# Design review: a minibinder against a bacterial tetratricopeptide repeat protein

The surface that the binder covers on this bacterial tetratricopeptide repeat protein is largely helical. One part presents leucine and methionine side chains along with a lysine, and another mixes aromatic rings with an asparagine and several aspartates. The binder is a 71-residue helical minibinder.

Target sequence: MSERDTAFDQANTHLAVGELEQAEACYREAVAADPEFFDGWHALGMTLMKQGKIKEAIGCGLQATTLEPNDLLAWTALSQMYVQDQQIAEAEFAKGNARILSLGGKVKK

Starting binder sequence: MEDLLEEAYRFAKDADPDDARELAEAVLEAIETGDDSELVRRMAELDIDDPMFAAYLYIINRFRSLRRRAQ

Structure prediction before any mutation:
Amino acid sequence: MSERDTAFDQANTHLAVGELEQAEACYREAVAADPEFFDGWHALGMTLMKQGKIKEAIGCGLQATTLEPNDLLAWTALSQMYVQDQQIAEAEFAKGNARILSLGGKVKK
Amino acid sequence: MEDLLEEAYRFAKDADPDDARELAEAVLEAIETGDDSELVRRMAELDIDDPMFAAYLYIINRFRSLRRRAQ
Repeated sequence: MSERDTAFDQANTHLAVGELEQAEACYREAVAADPEFFDGWHALGMTLMKQGKIKEAIGCGLQATTLEPNDLLAWTALSQMYVQDQQIAEAEFAKGNARILSLGGKVKK
Repeated sequence: MEDLLEEAYRFAKDADPDDARELAEAVLEAIETGDDSELVRRMAELDIDDPMFAAYLYIINRFRSLRRRAQ
């Protein structure tokens, strides 16, 4: 298994038992090993959001939507992050993209 | 992939039986089709406070990891 995949699996194990700080560290290792690893950025962002580290979470969420602009979870997560950071206009934009995808559409790169 | 359903059961052990059944159904669909669209759709409807949120996130992460290794 690659360094990326090993770190990601370790992070998932920590996530499963609620060890958010340890999960974060391992997800960061995964994206450091492969900066184009969508699942790593998405999971890192979600983990940061659950910890209340919302500005960092948004950065990760933006990276995830850049890597996979047609992924429904990426836009849904980003919308949730923007709501938590009280950025309502940005949240509505992300929610609009998620709605397009849920109806079978595509979001432009 | 066979362990994925067992993992879903483990997360759902103390959950609402309907939530447990829905997760298991979505996992079975992902295994049968190779496509996590139903898991993704159901997770996208959850609030971050939902008790099933972590279970769906973990299962989707595991499914995608297993799928990547099979390719």

At the start, the binder's third helix lies against target Leu72, Leu73 and Thr76, and the following loop meets target Met49 and Lys50. Its fourth helix runs from target Met46 and Leu15, past target Asn12, to target Asp39, Asp71 and Asp9. Its first helix touches target Ala16.

All structures and binding effects here are computed rather than measured, so they may be mistaken. Each mutant is made from the current lead, the best design up to that point, and compared with it. Target residues are always labelled as such, and all others are the binder's.

## The fourth helix

With A44T and L57R, the binder likely ranks far below the current lead. Ala44 originally rests against target Leu72 and Thr76, and Leu57 against target Leu15 and Met46. The mutant cannot be placed reliably on the target, so its contacts are unknown. Burying a charged arginine between nonpolar side chains is a plausible cause, but the threonine may contribute.

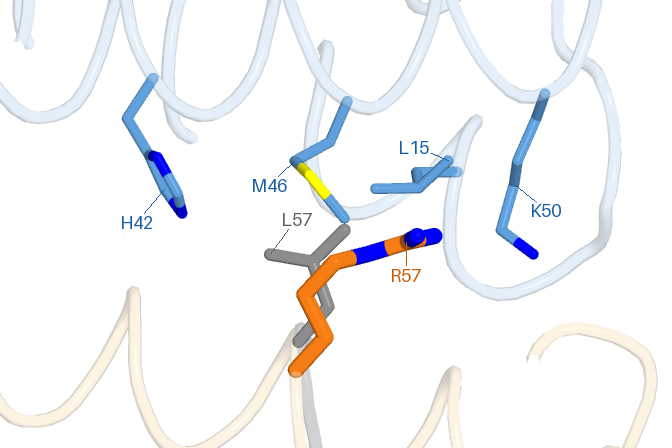
L57R near target Leu15, His42, Met46 and Lys50, with the old side chain in gray, the new one in orange and target residues in blue. The close-ups each come from a single predicted structure, whose polar contacts are dashed; the discussion ignores those that don't recur across predictions.

When R64K and S65N go into the binder, predicted affinity for the target falls sharply. In the lead, Arg64 forms salt bridges with target Asp39 and Asp71, and Ser65 hydrogen-bonds to target Asp9. No dependable bound arrangement emerges for the mutant. Lysine keeps the charge but lacks arginine's broad guanidinium group, which may be needed to span the aspartates, although the effects of the two edits cannot be separated.

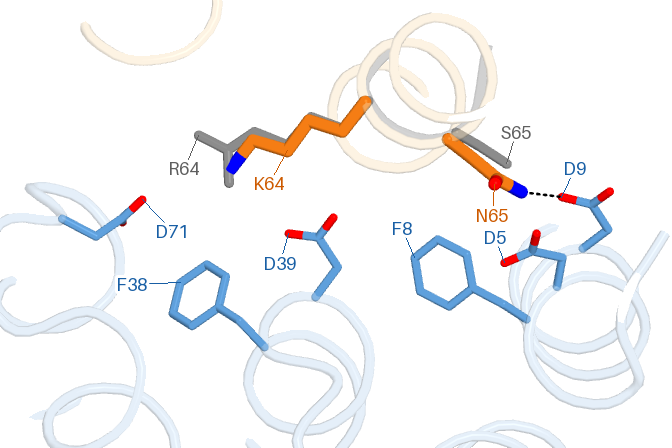
R64K and S65N with target Asp9, Asp39, Asp71 and their neighbors.

For F53W, predicted affinity is improved. Phe53 touches target Met46, whereas tryptophan reaches target Lys50 as well. The larger ring probably covers more nonpolar surface, including the lysine's hydrocarbon stem, enough to outweigh a lost contact between Ile60 and target Leu73. F53W is carried forward.

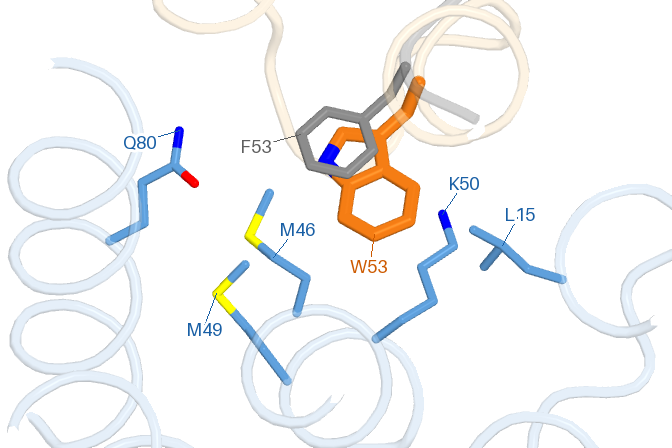
F53W with target Leu15, Met46, Met49, Lys50 and Gln80.

Relative to the current lead, N61H is predicted to strongly disfavor complex formation. Asn61 sits against target Phe8 and Asn12 and hydrogen-bonds to target Asn12 and Tyr27. Histidine contacts target Phe8, His42 and Ala43, but the hydrogen bonds disappear. The small amide seems to supply a polar geometry that new packing cannot replace.

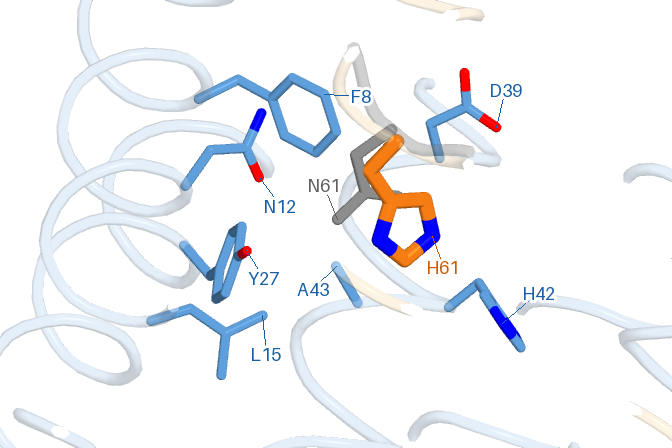
N61H among target Phe8, Asn12, Tyr27, His42 and Ala43.

Against the target, Y9R with A54I makes for a better predicted binder. Ala54 only grazes target Leu15, while isoleucine settles against target Leu15 and Lys50, and Ser65 regains a hydrogen bond to target Asp9. Position 9, in the first helix, has no lasting target contact with either side chain. Filling space at position 54 is therefore the likelier explanation, though it is not tested alone. Both edits join the lead.

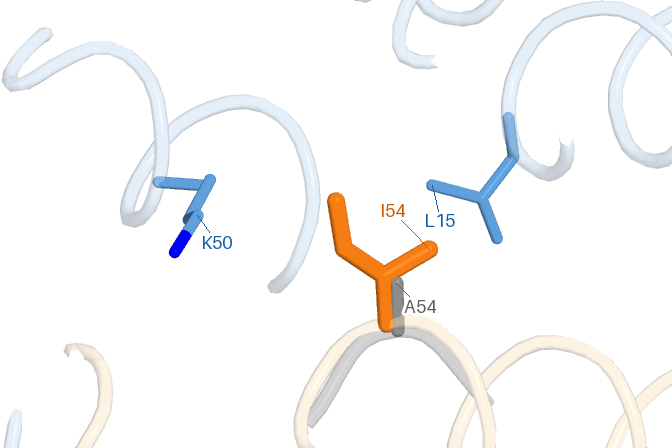
A54I with target Leu15 and Lys50.

## The third helix, the loop and the target's acidic patch

With M43Y in place, binding is expected to decrease relative to the current lead. Met43, in the third helix, lies against target Met46 and Leu73. Tyrosine keeps the leucine contact and hydrogen-bonds to target His42, but leaves target Met46. Ala44 and Leu46 gain contacts, while Ile54, Leu57 and Arg64 lose packing against target Lys50, Met46 and Asp39, respectively. Accommodating the hydroxyl may shift the binder at the fourth helix's expense.

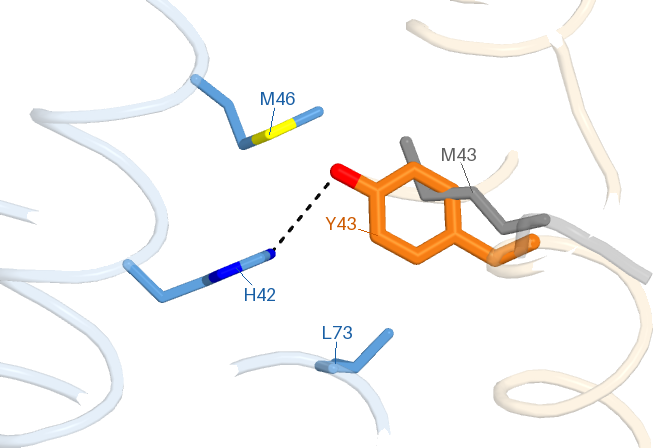
M43Y with target His42, Met46 and Leu73.

With R64Y, the binder likely ranks far below the current lead. Tyrosine still rests on target Asp39, but the arginine's salt bridges to target Asp39 and Asp71 are gone. This single edit suggests that the acidic patch needs a positive partner and gains little from being covered by a neutral ring.

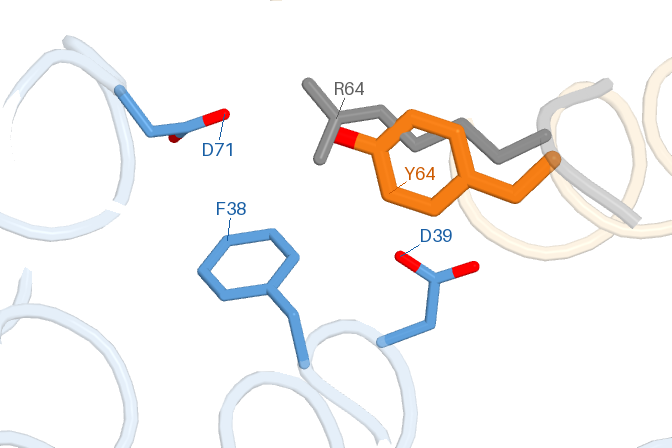
R64Y with target Phe38, Asp39 and Asp71.

When I48L and L57E are introduced, modelled affinity falls. In the loop, Leu48 retains the contact with target Met49 and the backbone hydrogen bond to target Lys50, but no longer packs against that lysine. Glu57 still touches target Leu15 and Met46, which probably leaves its carboxylate in unfavorable nonpolar surroundings. Met43, Ile54 and Asn61 also lose some packing. Either edit could be responsible.

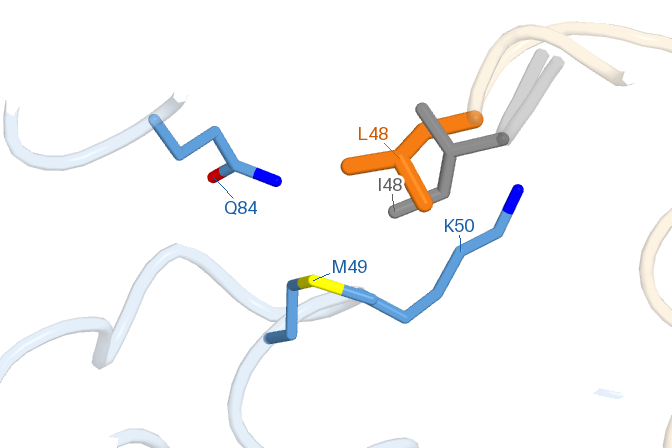
I48L with target Met49, Lys50 and Gln84.

For M43F with A44H, predicted affinity is essentially unaltered. Phenylalanine keeps the methionine's contacts with target Met46 and Leu73, and histidine meets target Thr76 as alanine does. Farther away, Ser65 loses its hydrogen bond to target Asp9, and Arg69 its contact with target Met1. The third helix appears to have room for both rings, without a net benefit, and the lead is unchanged.

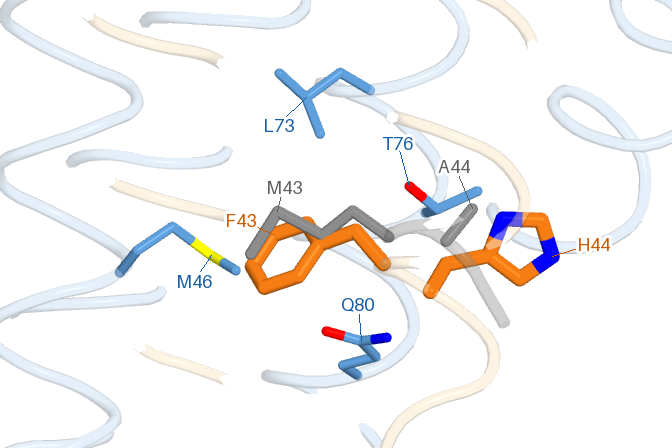
M43F and A44H with target Met46, Leu73, Thr76 and Gln80.

Compared with the current lead, M43F with A44I is predicted to favor complex formation. Phe43 again meets target Met46 and Leu73, and Ile44 meets target Thr76. Ile60 recovers its contact with target Leu73. Meanwhile Arg64 loses its salt bridge to target Asp39, and the losses at Ser65 and Arg69 recur.

This mutant differs from the preceding one only at position 44, so isoleucine suits that site better than histidine, perhaps by fitting more closely against the threonine's methyl group. Whether Phe43 helps in itself remains open. Both edits are carried forward.

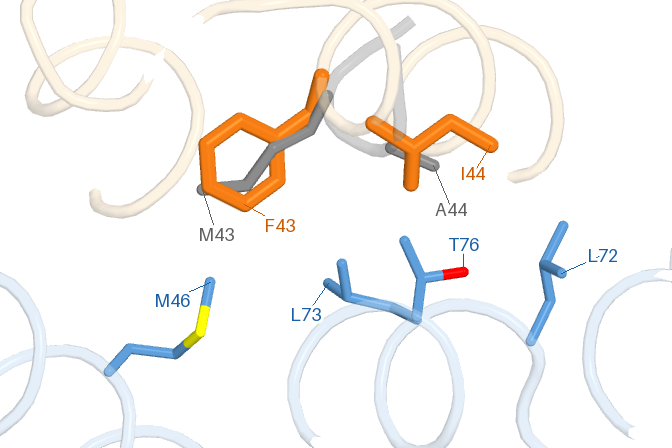
M43F and A44I with target Met46, Leu72, Leu73 and Thr76.

I48V with A55P makes for a binder of about the same predicted strength. The shorter Val48 gives up target Met49 but keeps both its packing and its backbone hydrogen bond with target Lys50. Position 55 makes no stable target contact before or after. Proline may be tolerated because it falls early in the fourth helix, where it disturbs backbone bonding less. Neither edit is kept.

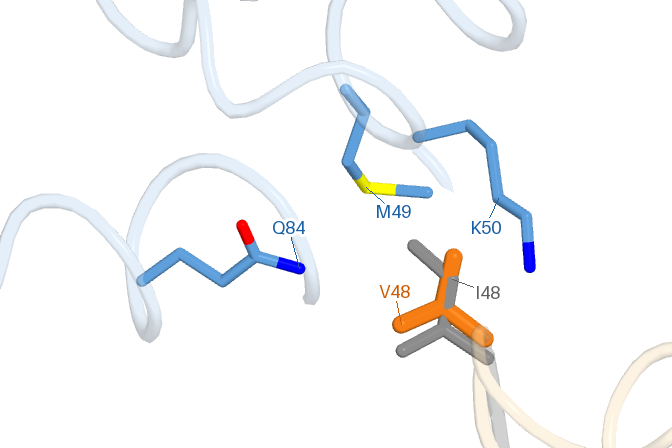
I48V with target Met49, Lys50 and Gln84.

Once R64E is made, binding is expected to decrease relative to the current lead. In this lead, Arg64 lies against target Asp39 and forms a salt bridge with target Asp71. Glutamate loses the bridge and scarcely reaches target Asp39, consistent with an acidic patch that prefers a positive side chain.

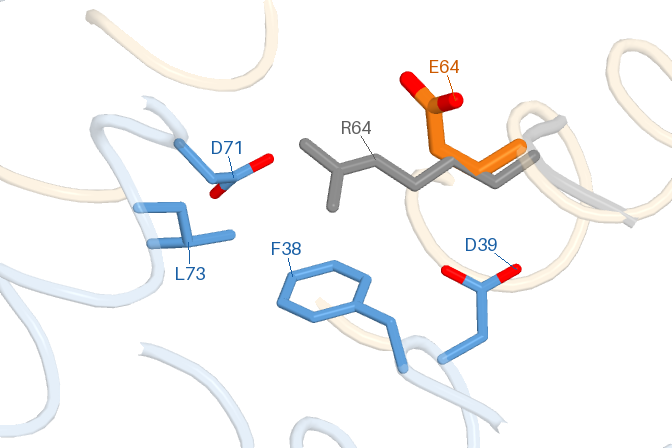
R64E with target Phe38, Asp39, Asp71 and Leu73.

## The interface rim and the helices behind it

With F11Q and R69P, the binder likely ranks alongside the current lead, which stays in place. Gln11, in the first helix, preserves the phenylalanine's contact with target Ala16 and adds a hydrogen bond to that residue's backbone. Near the binder's C-terminus, Pro69 gives up the arginine's contact with target Asp5 and its salt bridge to target Asp9. Both changes may be minor, or a gain may offset a loss.

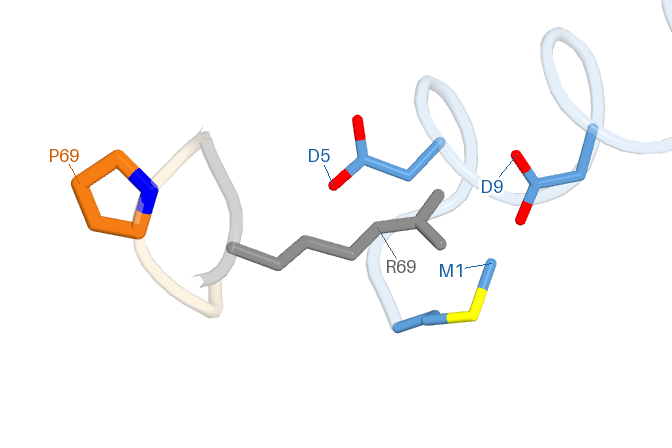
R69P with target Met1, Asp5 and Asp9.

When F11L goes into the binder, computed affinity rises. Phe11 sits against target Ala16, whereas leucine only brushes it, so the contacts do not explain the gain. F11L becomes part of the lead.

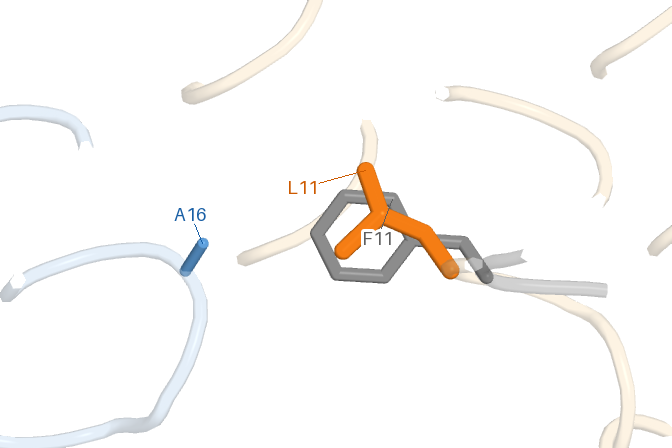
F11L with target Ala16.

For L23F, expected affinity is about unaltered. Neither side chain at this second-helix position engages the target steadily. Arg64 loses its packing against target Asp39 at no evident cost, and the edit is not adopted.

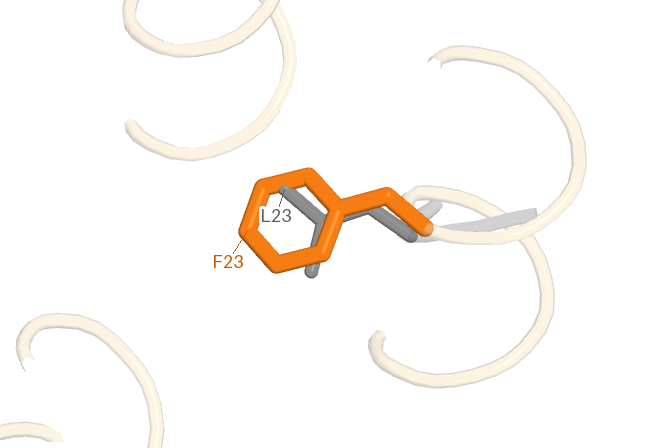
L23F, with no target residue close enough to be drawn.

Relative to the current lead, V40W is predicted to disfavor complex formation. Both side chains at this third-helix position contact target Leu72 and Leu73, but with tryptophan present, Ile60 no longer reaches target Leu73. The bulky ring finds no new partner and may prop the surfaces apart.

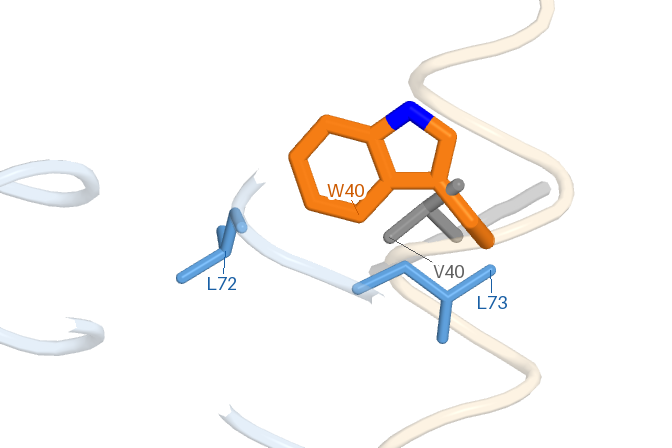
V40W with target Leu72 and Leu73.

Against the target, D3E with I48V is predicted to make for an essentially unchanged binder. Position 3 has no regular target contact with either acid. Val48 again loses target Met49 while holding target Lys50, and Ile54 picks up a contact with target Ala16. The edits are not carried forward.

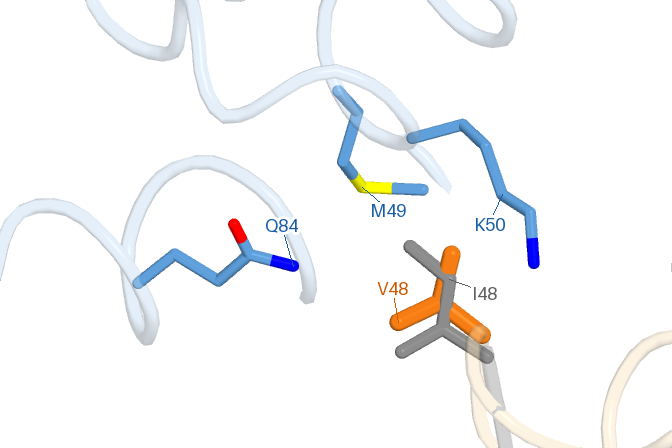
I48V beside target Met49, Lys50 and Gln84.

Once A8G and E38L are made, binding is expected to stay level with the current lead. These positions, in the first and third helices, form no persistent target contact before or after. Leu11 packs more fully against target Ala16 without a clear benefit, and the lead stands.

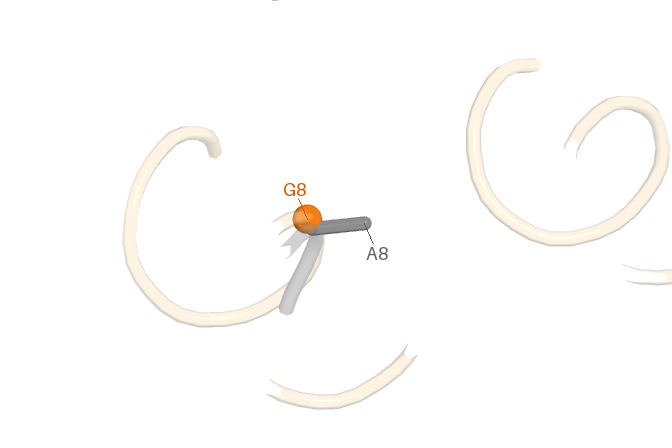
A8G, with no target residue near enough to show.

With E29D and I48V, the binder likely ranks alongside the current lead. Position 29, in the second helix, lacks a steady target partner in either form. Val48 once more keeps target Lys50 and loses target Met49, which suggests that the methionine contact is dispensable. Neither edit is retained.

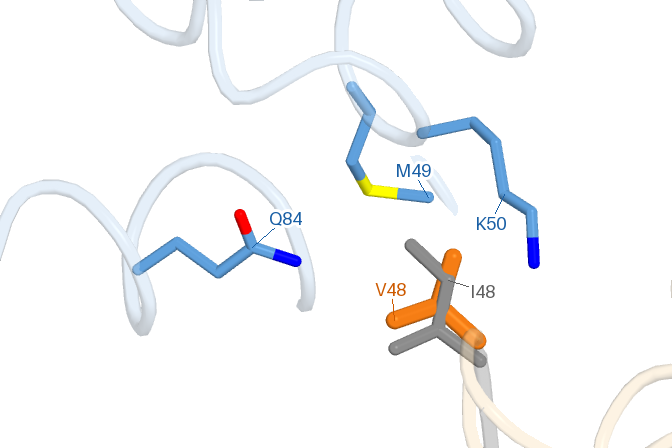
I48V near target Met49, Lys50 and Gln84.

## The whole interface

The best design overall carries Y9R, F11L, M43F, A44I, F53W and A54I. It is predicted to bind far better than the starting design, and its interface is modelled with confidence.

Final binder sequence: MEDLLEEARRLAKDADPDDARELAEAVLEAIETGDDSELVRRFIELDIDDPMWIAYLYIINRFRSLRRRAQ

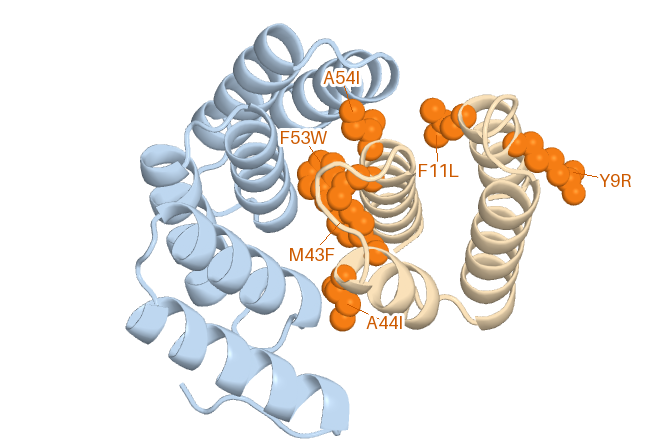
The final complex, with the target in pale blue, the binder in pale orange and side chains that differ from the start as orange spheres.

The predictions favor fuller nonpolar coverage of target Leu15, Met46 and the stem of target Lys50, supplied by Trp53, Ile54 and Leu57. Along target Leu72, Leu73 and Thr76, they favor a compact Val40 and the pairing of Phe43 with Ile44, supported by Ile60. The loop accepts isoleucine or valine at position 48, both of which pack against target Lys50 and bond to it through the backbone. Leucine is preferred to phenylalanine at position 11, for reasons that remain unclear.

On the polar side, the predictions favor Asn61, for its hydrogen bonds to target Asn12 and Tyr27, and Arg64 facing target Asp39 and Asp71. Arg68 and Arg69 add salt bridges to target Asp39 and Asp9, respectively, although the former is never edited and the latter may be replaceable. The choices to avoid are histidine at 61, tyrosine or glutamate at 64, tyrosine at 43 and tryptophan at 40. A charge of either sign at 57 also looks unfavorable, though that evidence comes only from paired edits.